Substitutions in an antibody Fv designed against Spiroplasma MsrB

The starting design is an antibody Fv that sits across a helical stretch and the neighbouring loops of peptide methionine sulfoxide reductase MsrB from Spiroplasma. Every structure and outcome described here is predicted by computation, and none is measured.

Target sequence: MSNKWKKYDVDELTDLEYEVAINSSTEPPFQNKYWDEKRKGIYVDILSGEPLFISSNKFDSGCGWPSFTRPINDDLINEIEDNSYNMKRIEVRTKNSNIHLGHVFKDGPINDGGLRYCINSASLRFIPIEEMEKEGYSEYIKLVK

Starting design: VH: QVQLQESGPGLVKPSETLSLTCTVSGFSSTVYGIHWVRQAPGKGLEWLGVIDTFGNATYNTPFTSRLTISVDTSKNQFSLKLSSVTAADTAVYYCARLITKNGAHWGQGTLVTVSS VL: EIVLTQSPDFQSVTPKEKVTITCRASQSILIFLHWYQQKPDQSPKLLIKHISKLVSGIPSRFSGSGSGTDFTLTINSLEAEDAATYYCQQHYTRRWTFGQGTKLEIK

Numbering runs sequentially along each chain, without an antibody scheme. Antibody residues are labelled heavy or light, and unlabelled residues belong to the target.

At the outset, heavy V31 lies against L16 and P28, heavy F54 rests on T26 and E27, and heavy N56 hydrogen-bonds to Y85. The backbones of heavy G33 and heavy L98 bond to E19 and N23, respectively. Light K49 and light K53 face the acidic patch of D9 and D11, light H50 covers V10 and Y18, and light F32 meets I22 and N98. Each variant is compared with the parent sequence, meaning the best design up to that point.

The first variant combines heavy G33R, heavy I99W and light Y92T, and the result is a large predicted loss. The model cannot place it reliably, so there are no new contacts to read. The glycine's backbone bonds to E19, which may leave little room for arginine, but any of the three substitutions could be responsible.

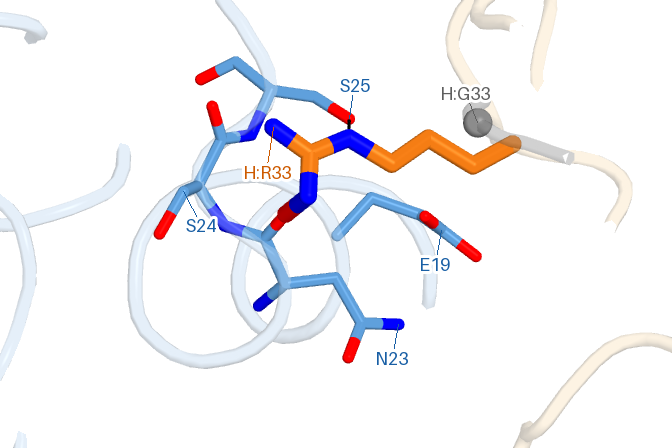
Heavy G33R is shown near E19, N23, S24 and S25, with the old side chain gray, the new one orange and target residues blue. Here and below, any dashes link polar atoms that lie close in one sampled model; the text follows the consensus of the predictions, so the two can differ.

With light R94K alone, the modelled interaction gets much weaker. Arginine lies against S24, whereas lysine forms a salt bridge with D82. The pose shifts, and although some contacts appear, heavy V31 leaves L16 and P28 and heavy F54 leaves E27. A new salt bridge can accompany a poorer overall fit.

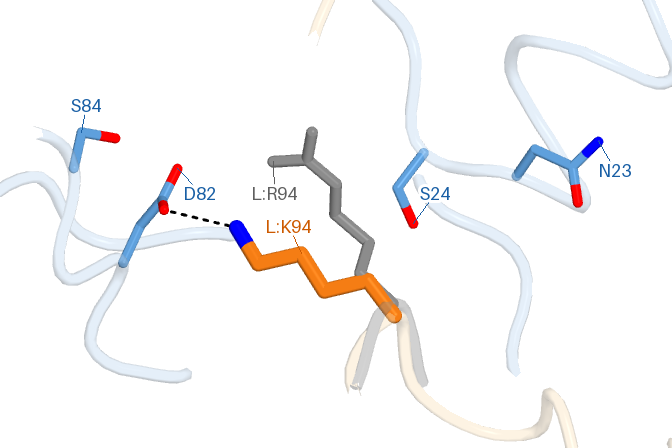
Light R94K is shown with target N23, S24, D82 and S84.

A variant carrying heavy Y32F, heavy F54M and light L30I is expected to be a weaker binder. Heavy F32 settles against E19, but the methionine only grazes P29, giving up contacts with T26, E27 and Y85. Light I30 also loses the leucine's packing against S97. These losses plausibly outweigh the gains.

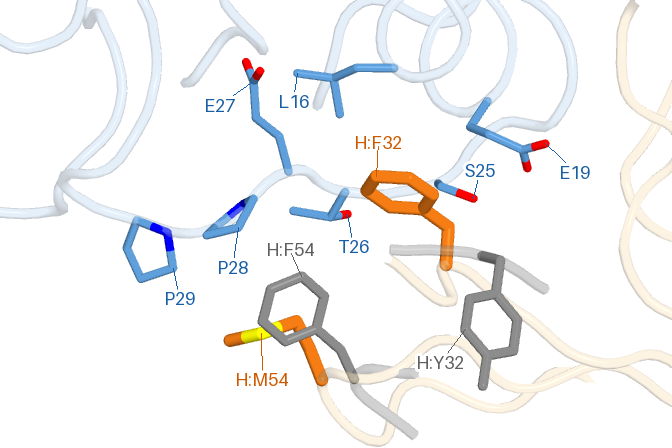
Heavy F54M and heavy Y32F appear with target E19 and the stretch from S25 to P29.

Heavy G33D, heavy D52R and heavy G55S together make the Fv far less likely to bind, by the model. No dependable pose emerges. Aspartate beside E19 could be repelled, and arginine could crowd S25 and T26, although neither idea is tested separately.

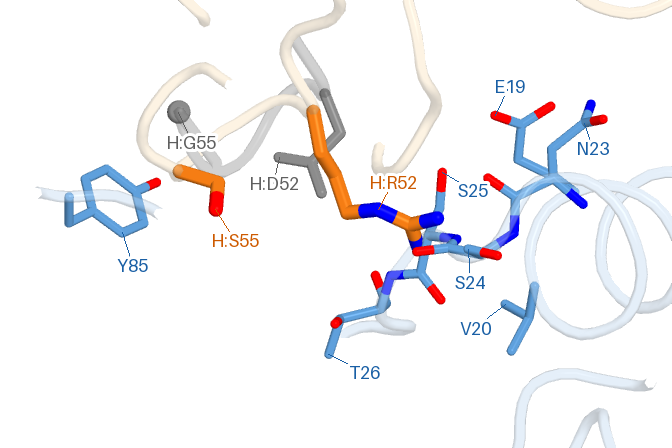
Heavy D52R and heavy G55S are laid onto the parent's pose, near target S25, T26 and Y85.

The pair heavy N56R and heavy A57N is predicted to be neutral. The arginine exchanges the original Y85 contacts for a salt bridge with D82 and a hydrogen bond to the S24 backbone, but it also approaches the positively charged R89. Heavy N57 makes no lasting contact. The favorable and unfavorable changes appear to cancel, and the parent sequence stays.

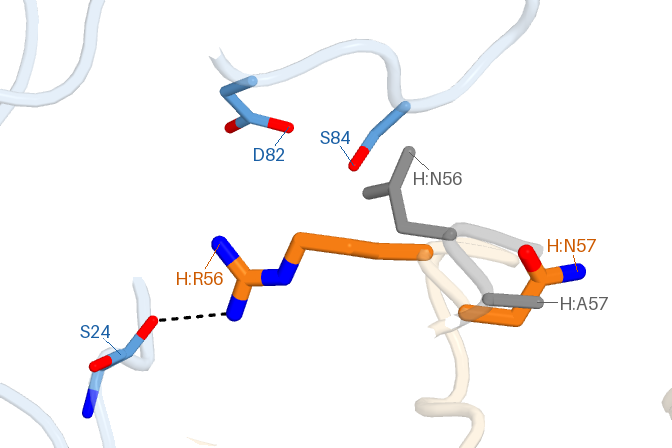
Heavy N56R and heavy A57N are shown near target S24, D82 and S84, with the old binder laid onto the new pose.

Heavy D52A is predicted to be deleterious. The aspartate only brushes S25 and T26, and alanine still brushes S25, so local contacts explain little. The effect may be indirect: heavy T53 engages T26, while heavy V31 loses L16 and P28 and heavy F54 loses E27.

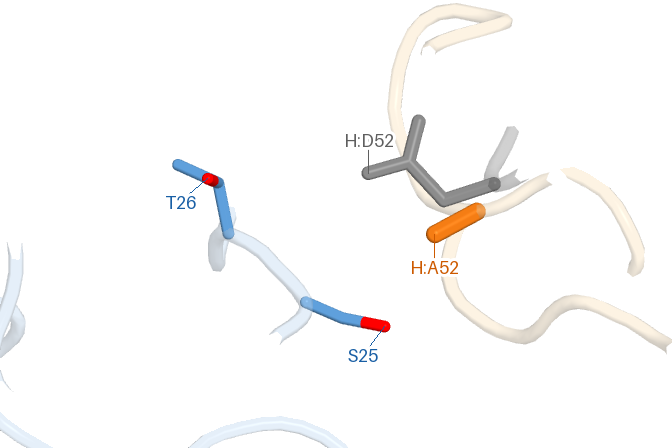
Heavy D52A is shown beside target S25 and T26.

Combining heavy G33S with light Y92F leaves the modelled interaction about the same, and neither is kept. Serine preserves the backbone bond to E19 and adds hydrogen bonds to E19 and S25, suggesting that a small polar group fits here. Phenylalanine retains the tyrosine's contacts with N98, so that hydroxyl seems dispensable.

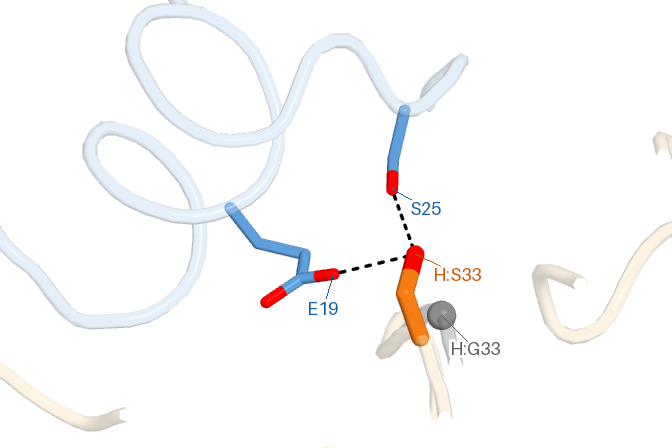
Heavy G33S is shown with target E19 and S25.

Heavy T30I, heavy F54Q and light K53H bring a predicted loss. Heavy position 30 has no steady contact in either form, and the glutamine loses the phenylalanine's hold on T26, E27 and Y85. Histidine still touches D9 and D11, but this mostly uncharged residue does not reproduce the lysine's salt bridges. The pose also moves, and the blame cannot be apportioned.

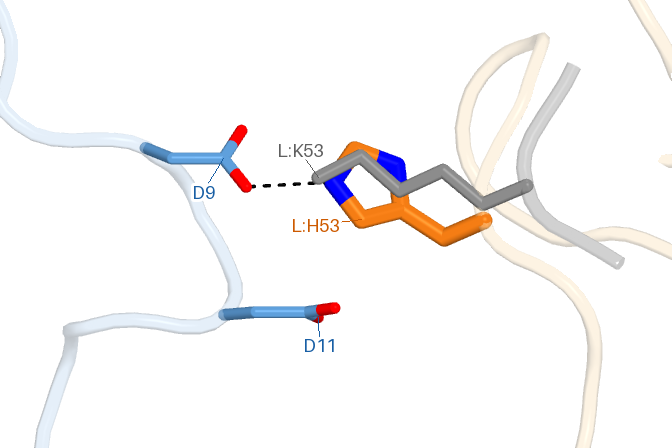
Light K53H is shown with target D9 and D11.

With heavy F54V alone, the modelled interaction gets stronger. Valine rests against Y85 instead of T26 and E27, and the Fv resettles. Heavy V31 trades its packing for a backbone bond to S25, while heavy I99 takes over the backbone bond to N23 from heavy L98. A compact, branched hydrophobic residue may let the loops seat better. This variant becomes the parent sequence.

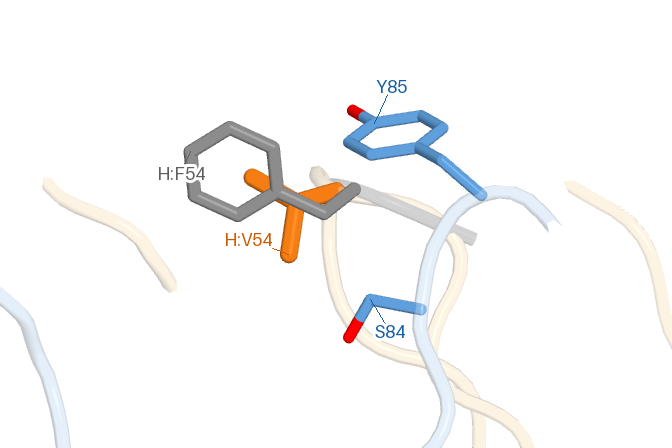
Heavy F54V is shown near target S84 and Y85, with the old binder laid onto the new pose.

Adding heavy A104S and light I31F yields a predicted gain. Where isoleucine scarcely reaches V10, the larger ring lies against both V10 and I22. Heavy position 104 has no steady target contact before or after. The pose shifts, bringing heavy V31 onto L16, E27 and P28. The hydrophobic packing is a tempting explanation, but this variant does not separate the substitutions. Both are carried forward.

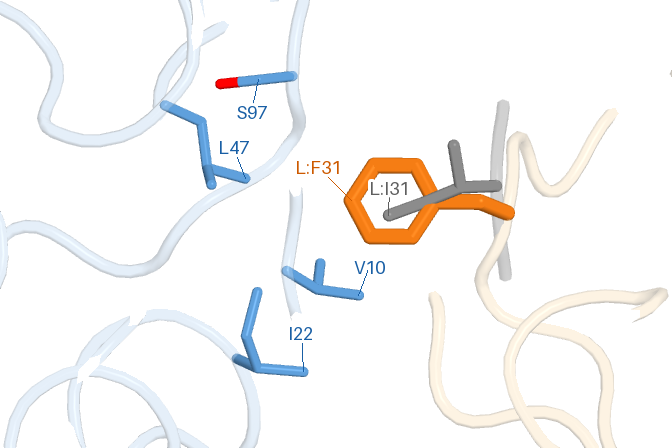
Light I31F is shown among target V10, I22, L47 and S97.

Heavy Y32F on its own is predicted to be neutral and is not retained. Either ring only skims E19 and S25, so the hydroxyl seems to do little in this pose. Heavy K101 loses packing against D11 and L13 without evident cost.

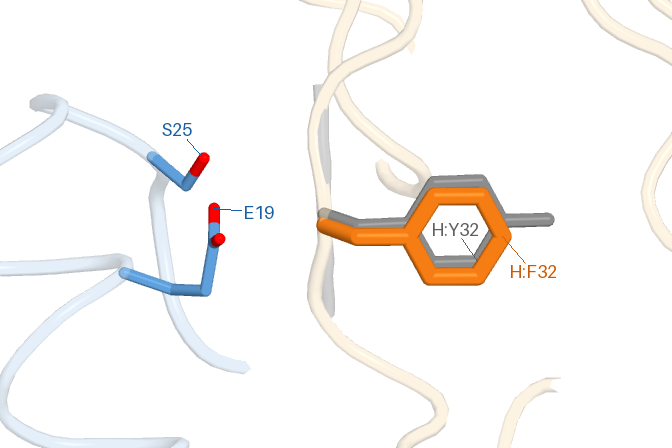
Heavy Y32F is shown beside target E19 and S25.

The variant with heavy V54I, heavy N56D and light H91N is expected to be a stronger binder. Isoleucine keeps the T26 packing that valine has by now acquired, though not its backbone bond to Y85. Aspartate replaces hydrogen bonds to T26, Y85 and R89 with a salt bridge to R89, and light N91 keeps a hydrogen bond to N23 while releasing I22. Elsewhere, heavy V31 and heavy Y32 engage D15, and heavy R97 loses its salt bridge to E19. Matching the charge of R89 plausibly helps, but the credit belongs to the set, and all three enter the parent sequence.

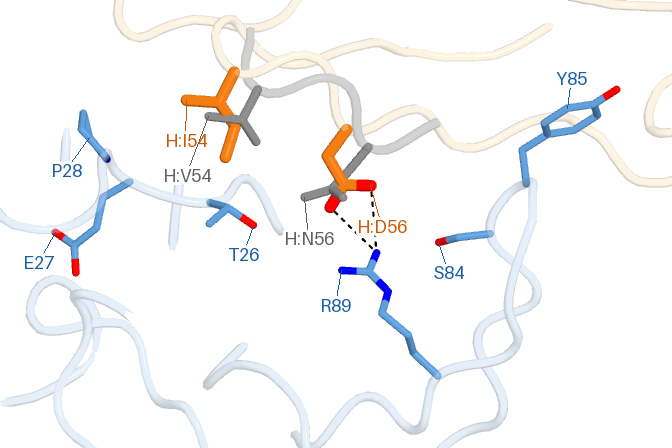
Heavy N56D and heavy V54I appear with target T26, E27, P28, S84, Y85 and R89.

Heavy Y32F, heavy I99F and the reversion light N91H make the design less likely to bind, by the model. Heavy F99 adds packing against Y18 and N23, and light H91 regains I22 but loses the bond to N23. Heavy F32, however, cannot make the hydrogen bond to D15 that tyrosine now provides. A previously neutral substitution may have become costly in its new setting, though its companions could also be at fault.

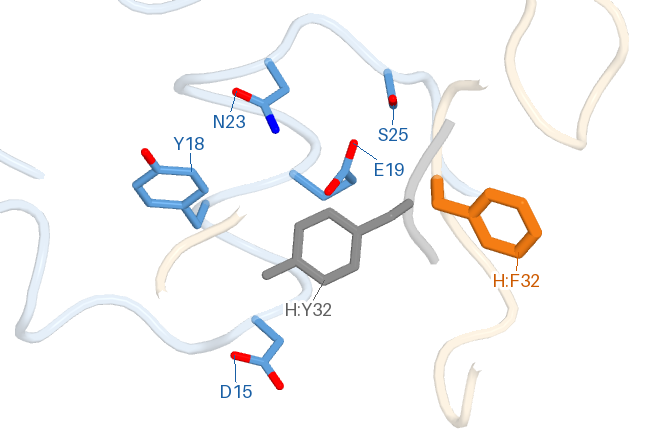
Heavy Y32F is shown with target D15, Y18, E19, N23 and S25.

Heavy D52Q with light W96Y produces no clear predicted change, so the parent sequence stands. Glutamine stays against S25 and hydrogen-bonds to it instead of the T26 backbone, while the smaller tyrosine largely loses N23. The D15 contacts disappear, perhaps offset by salt bridges from heavy R97 to E19 and from light R94 to E91.

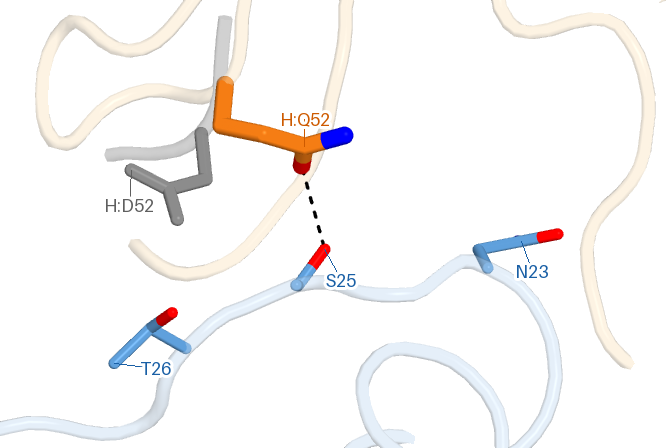
Heavy D52Q is shown near target N23, S25 and T26.

The reversion light F31I is predicted to be neutral. Packing against V10 and I22 dwindles to a faint touch on V10, so the ring appears unnecessary in this background. That cautions against crediting it alone for the earlier gain alongside heavy A104S. The parent sequence keeps phenylalanine.

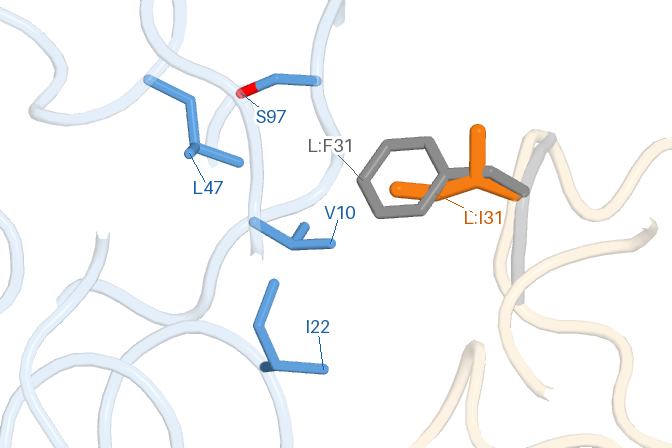
Light F31I is shown among target V10, I22, L47 and S97.

With light K53R, the modelled interaction holds steady. Both side chains form salt bridges with D9 and D11 and lie against V10 and D11, suggesting that either long, positive residue serves. Lysine is retained.

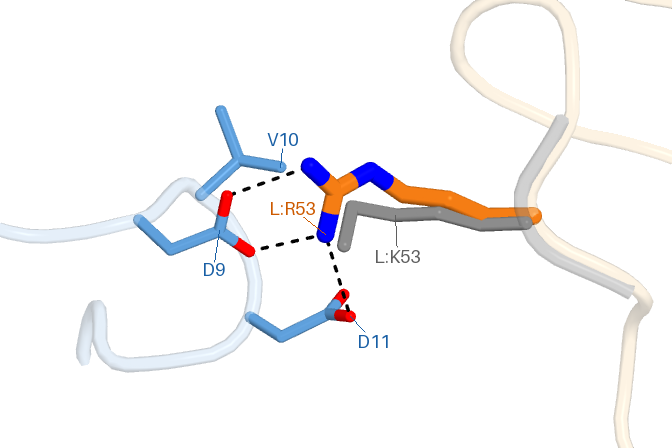
Light K53R is shown with target D9, V10 and D11.

Light F32L, light Y92F and light R94S together are predicted to be deleterious. Leucine hardly reaches I22 and N98, which the ring covers. Serine gives up the arginine's bond to the S24 backbone, its salt bridge with D82 and most of its contact with E91, though it also removes a like charge near R89. Light F92 again preserves the N98 contacts, making the other two substitutions the likelier causes.

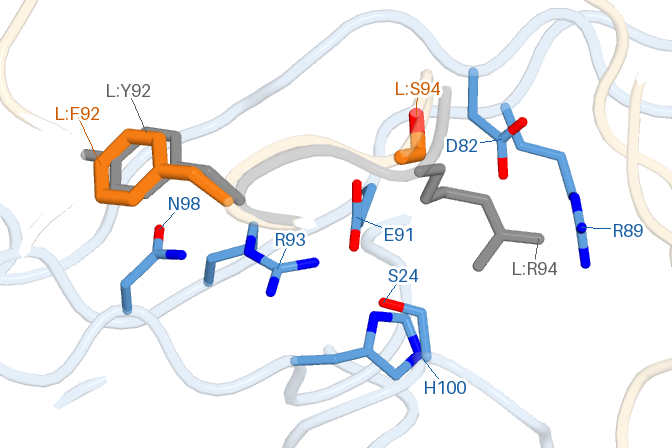
Light R94S and light Y92F appear with target S24, D82, R89, E91 and N98.

The best design overall differs from the start by heavy F54I (reached through valine), heavy N56D, heavy A104S, light I31F and light H91N. It is expected to be a much stronger binder than the starting design, and its interface is confidently modelled.

Final design: VH: QVQLQESGPGLVKPSETLSLTCTVSGFSSTVYGIHWVRQAPGKGLEWLGVIDTIGDATYNTPFTSRLTISVDTSKNQFSLKLSSVTAADTAVYYCARLITKNGSHWGQGTLVTVSS VL: EIVLTQSPDFQSVTPKEKVTITCRASQSILFFLHWYQQKPDQSPKLLIKHISKLVSGIPSRFSGSGSGTDFTLTINSLEAEDAATYYCQQNYTRRWTFGQGTKLEIK

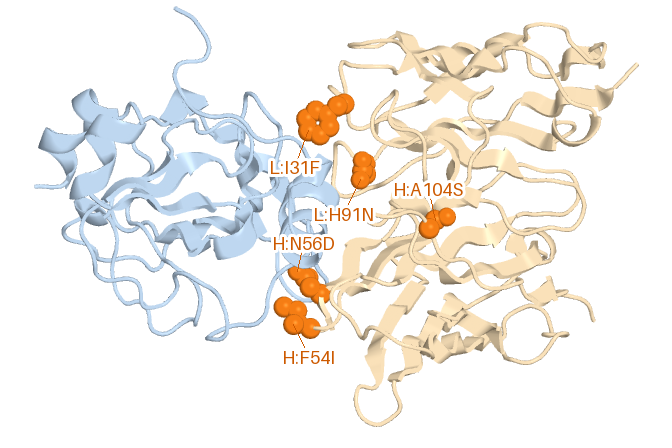
The whole final complex is shown with the target pale blue, the binder pale orange and side chains that differ from the start as orange spheres.

Against this target, the predictions favor matching charges locally: positive residues at light 49 and light 53 facing the D9 and D11 patch, aspartate at heavy 56 facing R89, and arginine at light 94 reaching S24 and D82. They favor a branched hydrophobic residue at heavy 54 beside T26, and aromatic rings at light 32 and light 92 around I22 and N98, while a ring at light 31 appears optional. The preferred pose also uses hydrogen bonds from heavy Y32 to D15, heavy D52 to T26, the heavy G33 backbone to E19, and light N91 and the heavy I99 backbone to N23.

The clearest things to avoid, by the model, are lysine at light 94 and alanine at heavy 52, each tested alone. With less certainty, because they come in combinations, the predictions also disfavor charged residues at heavy 33, long flexible side chains at heavy 54, loss of the charge at light 53, and smaller side chains at light 32 and light 94.